# Editing a nanobody against a DUF3168 protein

The starting design was a nanobody (VHH) modelled against a DUF3168 domain-containing protein from Alphaproteobacteria. All structures and binding outcomes here were computed, not measured. Numbering is sequential along each chain.

Target: MESALIAELLAAPSVKAKVVKRINWVRRPQGEALPAIVLHVIDRTPDVHHGGASGVVQARVQVDCWAASYAAAKSLARAVETALTARAFSRGAVRFDVILSIAERDDSFEEAGKPVFRTSLDLMVHHAAAS

Starting design: EVQLVESGGGVVQPGGSLRLSCVASRIDFSKRIMAWYRQTPGNQRDWLATILSNGRTYYADSVKGRFTVSRDNAKNTVYLQMNSLRPEDTALYYCRDYNTNYWGQGTLVTVSS

Modelled complex:
Amino acid sequence: MESALIAELLAAPSVKAKVVKRINWVRRPQGEALPAIVLHVIDRTPDVHHGGASGVVQARVQVDCWAASYAAAKSLARAVETALTARAFSRGAVRFDVILSIAERDDSFEEAGKPVFRTSLDLMVHHAAAS
Amino acid sequence: EVQLVESGGGVVQPGGSLRLSCVASRIDFSKRIMAWYRQTPGNQRDWLATILSNGRTYYADSVKGRFTVSRDNAKNTVYLQMNSLRPEDTALYYCRDYNTNYWGQGTLVTVSS
Repeated sequence: MESALIAELLAAPSVKAKVVKRINWVRRPQGEALPAIVLHVIDRTPDVHHGGASGVVQARVQVDCWAASYAAAKSLARAVETALTARAFSRGAVRFDVILSIAERDDSFEEAGKPVFRTSLDLMVHHAAAS
Repeated sequence: EVQLVESGGGVVQPGGSLRLSCVASRIDFSKRIMAWYRQTPGNQRDWLATILSNGRTYYADSVKGRFTVSRDNAKNTVYLQMNSLRPEDTALYYCRDYNTNYWGQGTLVTVSS
């Protein structure tokens, strides 16, 4: 699931143009330029119902869109939503059935005396192995 | 507690058609994202189609052009119209409510000559 999400984001021209290859799981590398994306798996639950395992996994993924301005963080968040949500797709060995955007939050921080902005998307990711 | 009931399965010859129904209860159906899956013994459930609350639809490549998902919010029902059926479409068909991660009991479709 994790590498497939990065690959799909990098395949989206509007995302790639903003972050180039600055997409990481868990931590933003020290000194990495902005804009950048950091993803976190918040929760992962296999779906088991009626007659055993369905093979479908539900994951909650937080996507942090970091930028040097509020407008740039929001613009990156919109590009991420367009690339991932309201569509079904396969990437590598992963089938993504649907990705739902269920929450959005804005924050600001200071890094080396300069403001840095973060828009966080909370995504519900339904996925399985590609057949 | 969400309840989903699939119906409309049966035996059909290759090239035939069936319409499956899934009736939902105990949910605000108009706001739900609904999907159809199928499963053969010993395999994971395969995604077929999704219908968003706004009516937009998505299909797996294996069924695109042959299957159509639709919804009737007044009847709390999602449908799967299956045309040009093939023996490989033989499976147990499930509907799903993505908002609560809940499945129906399934309805069996058998396509045989």

The nanobody sat across several target strands and their neighbouring loops. In CDR3, Y98 packed on target V98 and H126, N101 hydrogen-bonded to target Q58, and R96 formed a salt bridge with target D47. Binder I33 met target L100, while framework residues, including R45, D46, W47 and W103, supplied much of the remaining contact. Each mutant was built on the baseline, the best design up to that point.

## T50D/Y98M/N101E

Binder T50 had no stable contact, Y98 lay on target V98 and H126, and N101 bonded to target Q58. The predicted verdict was detrimental. No reliable pose emerged, though adding acids near target D47 and D97 may have caused repulsion.

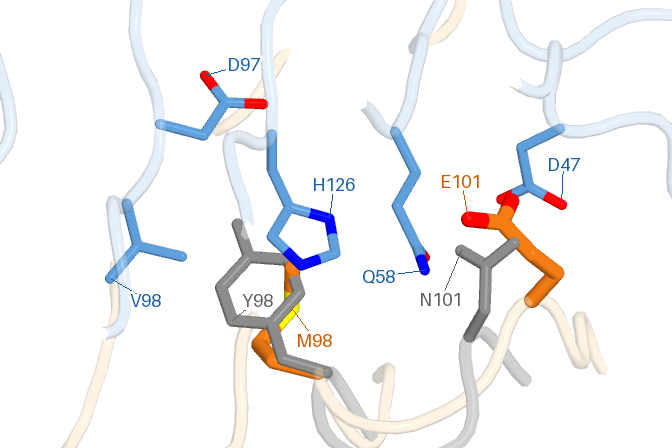
N101E and Y98M laid onto the baseline pose near target D47, Q58, V98 and H126, with old side chains gray, new ones orange and target residues blue. Each close-up shows one of several predicted models, with close polar atoms joined by dashes; the text follows the consensus of the predictions, so the two can differ.

## R96D/Y102D

Binder R96 paired with target D47 and hydrogen-bonded to H126, whereas Y102 had no lasting contact. Predicted binding suffered. The mutant could not be placed confidently, and turning a salt bridge into a pair of like charges was a plausible cause.

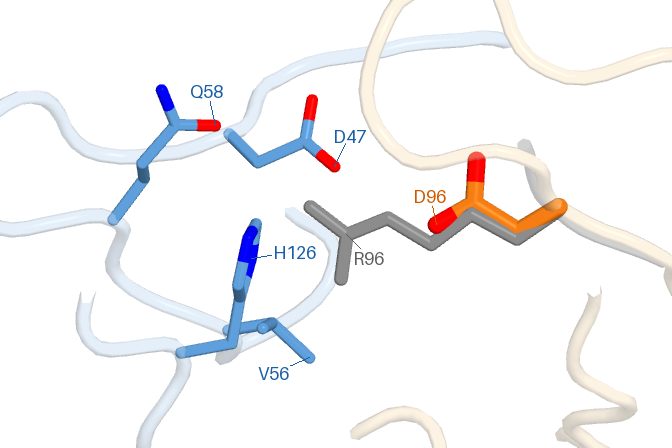
R96D laid onto the baseline pose near target D47, Q58 and H126.

## Y98F/N101G

These edits removed the hydroxyl of binder Y98, over target V98 and H126, and the side chain that bonded to target Q58. The mutant was annotated as affinity-neutral in prediction. Its pose was uncertain, so it only hinted that a plain aromatic ring could serve at 98.

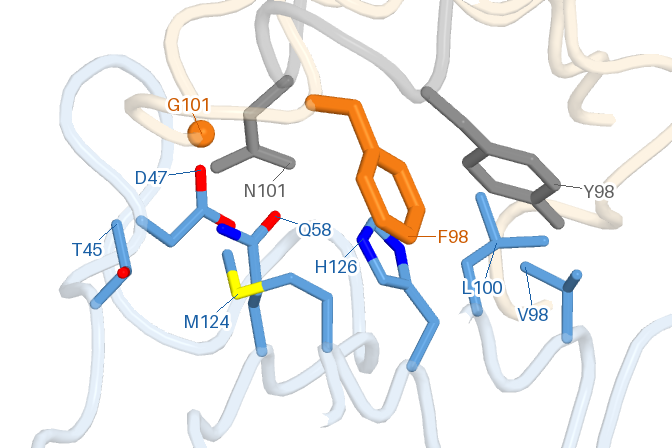
Y98F and N101G near target Q58, V98 and H126.

## L52F/R56G

Neither L52 nor R56, both in the binder's CDR2, touched the target consistently. Against the baseline, the mutant won on predicted affinity, and both edits were kept. F52 packed on target L100, while G56 made no steady contact. The larger ring probably reached hydrophobic surface that leucine had missed, although R56G may also have contributed.

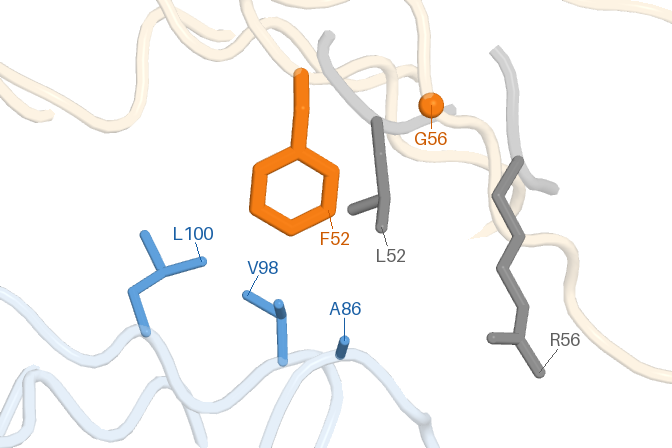
L52F and R56G near target A86, V98 and L100.

## Y58I/N99T/N101S

Binder Y58 rested on target A86, N99 had no regular partner, and N101 both packed on and bonded to target Q58. The predicted verdict was strongly beneficial, and this became the baseline.

I58 packed on target R87, S101 kept the hydrogen bond, and T99 stayed unengaged. Binder F52 shifted from target L100 to V98, and binder Y98 also lost contact with L100. Smaller side chains may have let the surfaces settle differently, but no single edit could be credited.

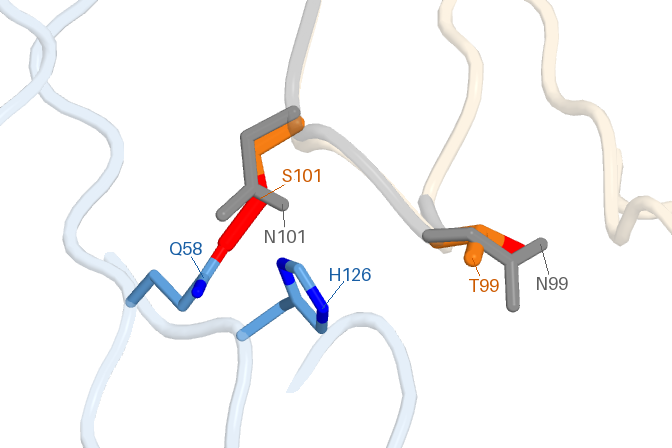
N101S and N99T near target Q58 and H126.

## I58Y/S101G

Binder I58 lay against target R87, and S101 bonded to target Q58. Predicted binding declined. The restored tyrosine packed on target A86 and R87 and bonded to the A86 backbone, and binder R96 gained a bond to target H126, but G101 only grazed target Q58. The added contacts evidently did not offset the lost serine bond, the extra bulk at 58, or both.

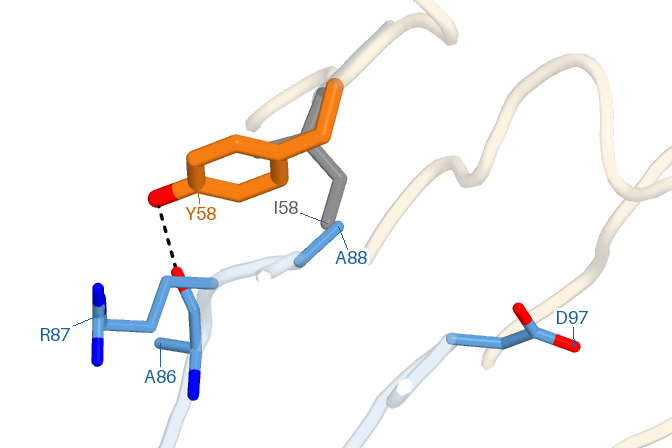
I58Y near target A86, R87 and A88.

## I58V/R96L/Y98S

Binder I58 packed on target R87, R96 now only brushed target V56, Q58 and H126, and Y98 covered target V98 and H126. The edits were predicted to be strongly affinity-reducing. No dependable pose was found. Serine could hardly cover the same surface as a ring, making Y98S the likeliest culprit.

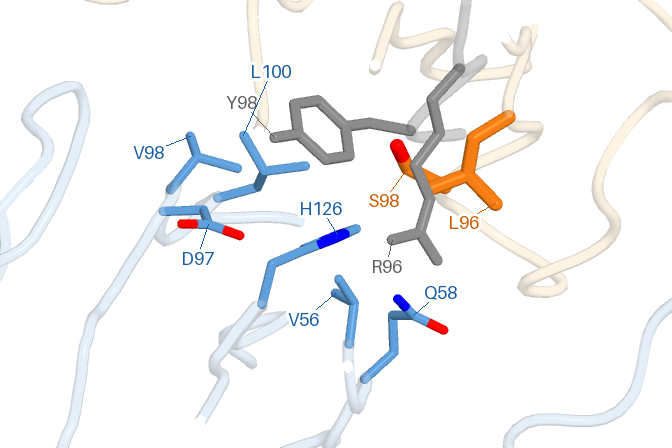
Y98S and R96L near target V56, Q58, V98 and H126.

## I58T/Y102R

Binder I58 contacted target R87, and Y102 by now packed on target H49. The mutant beat the baseline on predicted affinity and replaced it. T58 only skimmed target A86 and R87, R102 had no steady partner, and binder W103 picked up target H49. That handover may have helped, but the contacts did not clearly explain the gain.

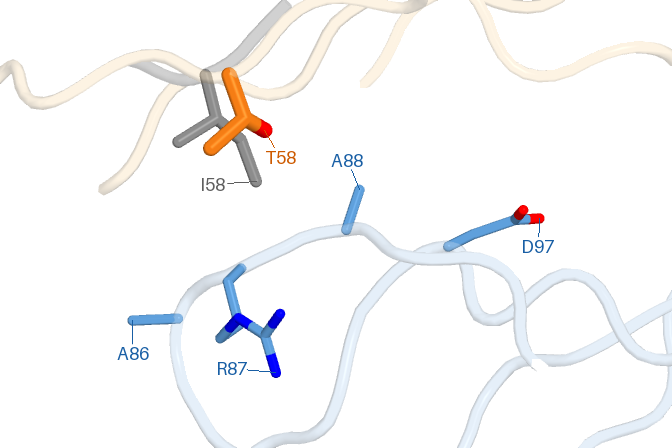
I58T near target A86, R87 and A88.

## I33G/Y98A/S101R

Binder I33 packed on target L100, Y98 on target V98 and H126, and S101 bonded to target Q58. The predicted verdict was severely detrimental. No credible pose remained, perhaps because the edits stripped hydrophobic cover from the strands while crowding the space beside target Q58.

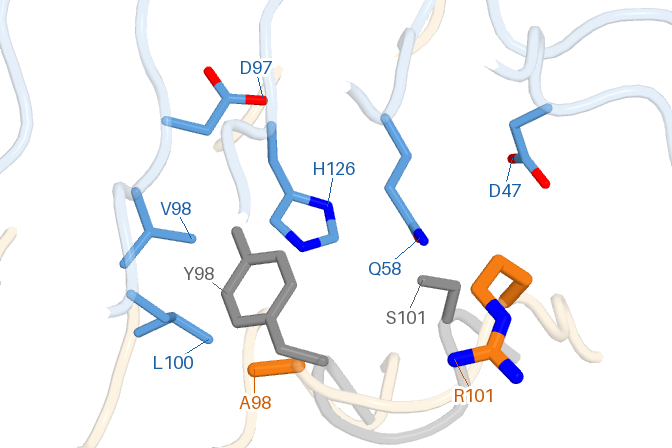
S101R and Y98A laid onto the baseline pose near target Q58, V98, L100 and H126.

## R96H/S101L

In this baseline, binder R96 formed its salt bridge with target D47, and S101 held target Q58. Predicted binding was essentially unaffected, and the baseline stayed.

H96 made no stable contact, and L101 packed on target Q58. Binder Y37 gained packing on target V56 and binder Q39 bonded to the target A53 backbone, while binder W103 lost target H49. Neither original polar link seemed indispensable, possibly because the new contacts compensated.

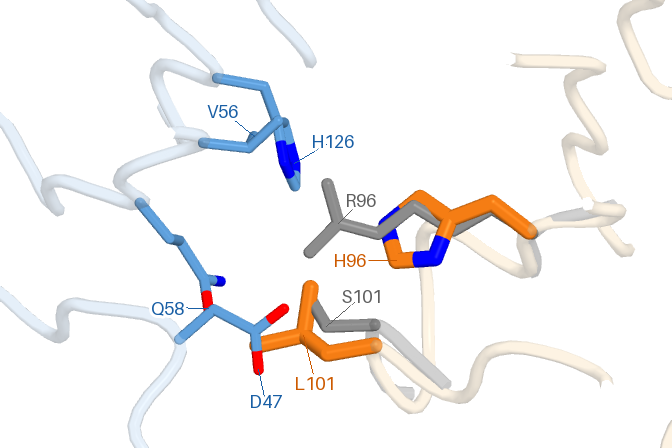
S101L and R96H near target D47, V56, Q58 and H126.

## F52H/Y98M

Binder F52 packed on target A86 and V98, and binder Y98 on target V98 and H126. The pair was predicted to be affinity-reducing. M98 retained both partners and added a backbone hydrogen bond to target H126, but H52 made only glancing contact, and binder W103 lost target H49. Polar histidine probably suited this hydrophobic patch poorly, and methionine may have been an imperfect substitute for a ring.

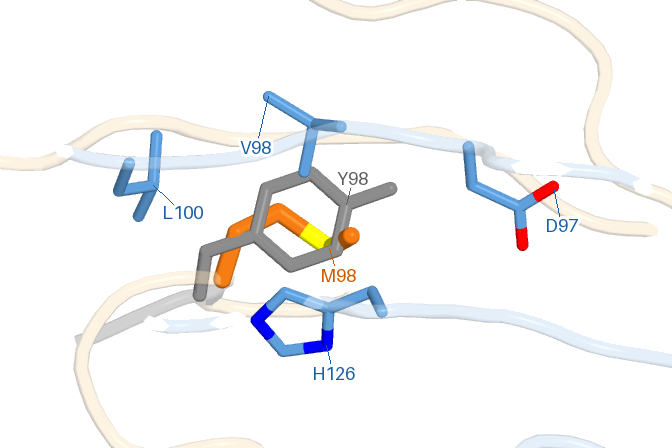
Y98M near target V98, L100 and H126.

## Y98W/S101R

Binder Y98 sat on target V98 and H126, with S101 bonded to target Q58. Against the baseline, the mutant lost heavily on predicted affinity. W98 kept the same partners, while R101 packed on target T45 and Q58 without the hydrogen bond. Binder F52 gained target L100, and binder W103 lost target V56. Enlarging both residues may have pushed CDR3 out of its fit.

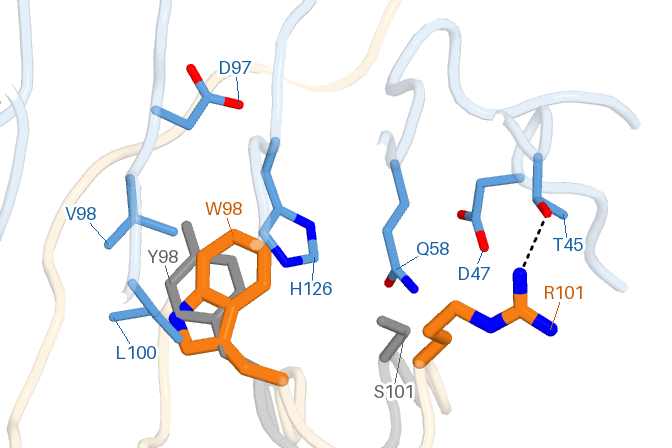
Y98W and S101R near target T45, Q58, V98 and H126.

## T50I/T58V/Y98G

Binder T50 lightly touched target D97, T58 skimmed target A86 and R87, and Y98 packed on target V98 and H126. The predicted verdict was strongly detrimental. The pose was unresolved, but glycine at 98 would have left a gap and loosened the loop, and isoleucine offered target D97 no polar partner.

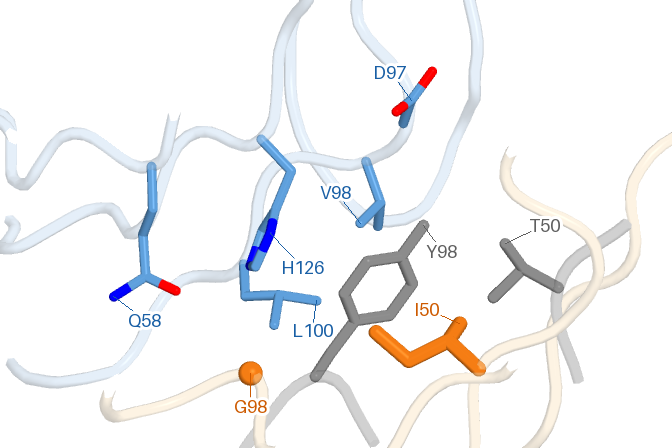
Y98G and T50I near target D97, V98 and H126.

## T50G/S101G

Binder T50 had marginal contact with target D97, and S101 bonded to target Q58. Predicted binding suffered badly. G50 had no consistent contact, and G101 merely brushed target D47. The lost bond and added backbone flexibility may both have mattered. Glycine at 101 had appeared in an earlier tie, so its cost probably depended on context.

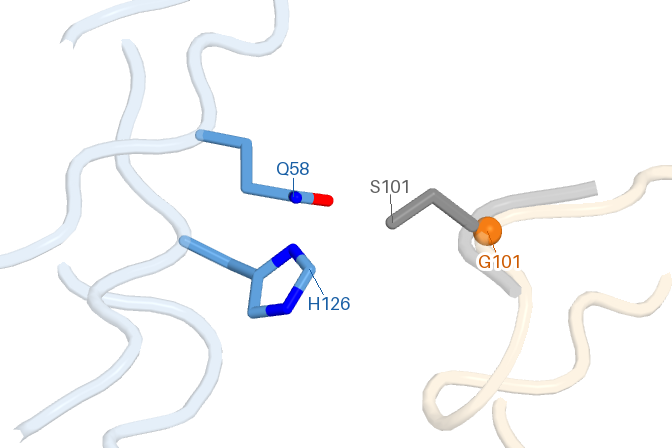
S101G near target Q58 and H126.

## R96N/Y98Q/S101Y

Binder R96 paired with target D47, Y98 covered target V98 and H126, and S101 bonded to target Q58. The mutant was annotated as sharply affinity-reducing in prediction. It had no trustworthy pose. With these CDR3 contacts all changed at once, the loss could not be assigned to any one edit.

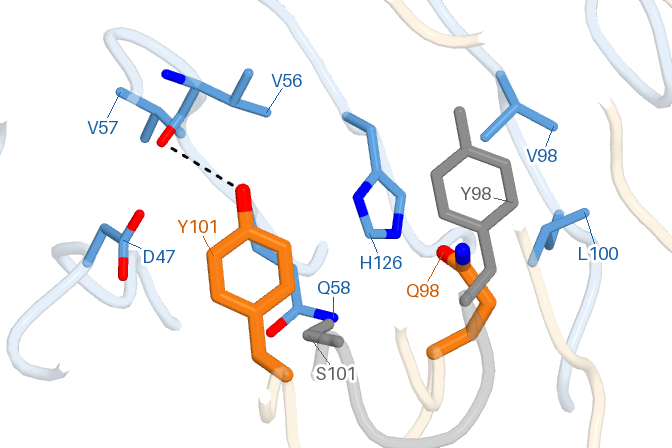
S101Y and Y98Q near target Q58, V98 and H126.

## T50N/Y98H/S101Q

Binder T50 grazed target D97, Y98 spanned target V98 and H126, and S101 bonded to target Q58. The mutant trailed the baseline on predicted affinity. N50 bonded to the target D97 backbone, H98 packed only on target V98, and Q101 lay on target Q58 and H126 without a hydrogen bond. The smaller, more polar ring and lost serine bond plausibly outweighed the new link.

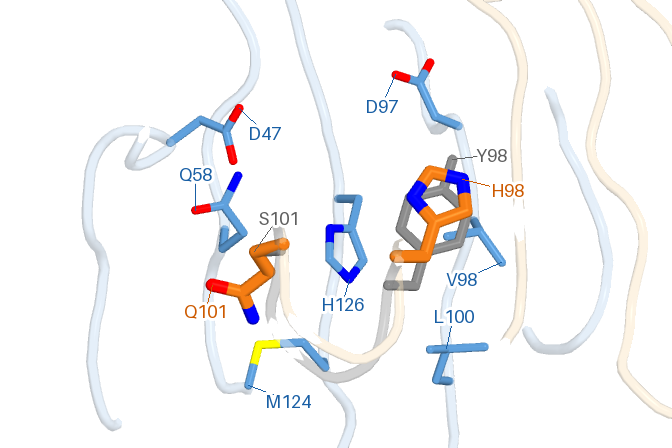
S101Q and Y98H near target Q58, V98 and H126.

## T58S/Y98L

Binder T58 sat loosely by target A86 and R87, and Y98 packed on target V98 and H126. The predicted verdict was markedly detrimental. S58 brushed target A86, R87 and A88, L98 kept tyrosine's partners, and binder F52 gained target L100. These contacts did not account for the drop, though branched leucine may have fitted less well than a flat ring.

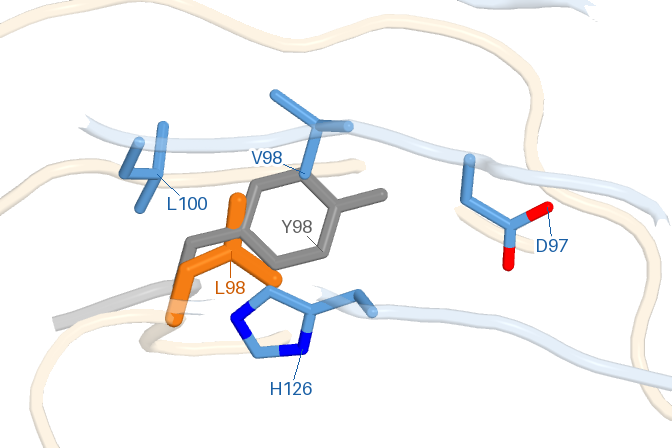
Y98L near target V98, L100 and H126.

## Y98T/S101Y

Binder Y98 lay across target V98 and H126, and S101 bonded to target Q58. Predicted binding fell steeply. T98 reached only target H126, Y101 packed on target Q58, M124 and H126, and binder W103 lost target H49. A ring at 101 apparently could not replace the ring at 98 and the serine bond together.

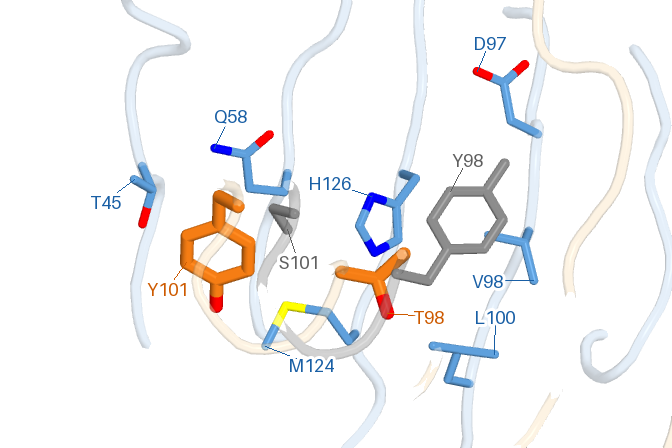
S101Y and Y98T near target Q58, V98, M124 and H126.

## What the predictions favor

The best design was the I58T/Y102R mutant, carrying L52F/R56G/Y58T/N99T/N101S/Y102R relative to the start. It had a confidently modelled interface and far better predicted binding than the starting design.

Final design: EVQLVESGGGVVQPGGSLRLSCVASRIDFSKRIMAWYRQTPGNQRDWLATIFSNGGTTYADSVKGRFTVSRDNAKNTVYLQMNSLRPEDTALYYCRDYTTSRWGQGTLVTVSS

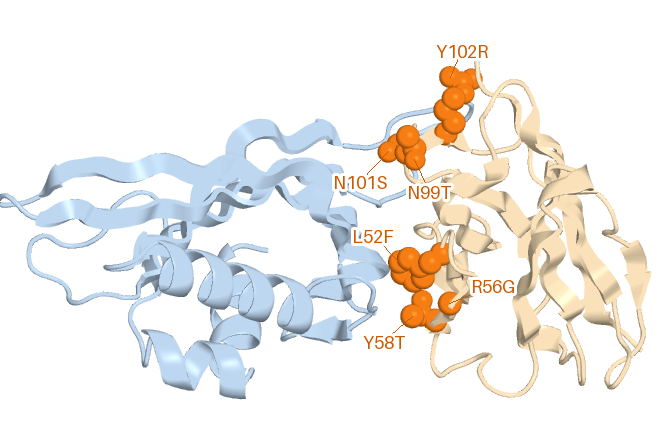
The whole final complex, with the target pale blue, the binder pale orange and the changed side chains as orange spheres.

The predictions favored hydrophobic cover on the target's strands, with binder I33 on target L100, F52 on A86 and V98, and Y98 on V98 and H126. Position 98 was never edited alone, but every mutant that replaced its tyrosine fared worse, except an uncertain tie containing phenylalanine.

At binder 101, they favored a small hydrogen-bonding residue facing target Q58, with leucine tolerated in one combination. Threonine at binder 58 needed little contact, and binder R96 complemented target D47 without appearing essential.

Framework contacts carried the rest, though edits never tested them. Binder W103 bonded to target D47 and packed on H49, S54 and V56. Binder Y37 bonded to target D97, W47 packed on target A88 and D97, and D46 paired with target R95. Binder Q44 and R45 made hydrogen bonds involving the backbone at target A129 and S54.

Allowing for the grouped edits, the predictions argued against acids near target D47 and D97, histidine at binder 52, small or non-aromatic residues or tryptophan at 98, arginine or tyrosine at 101, and glycine at both 50 and 101.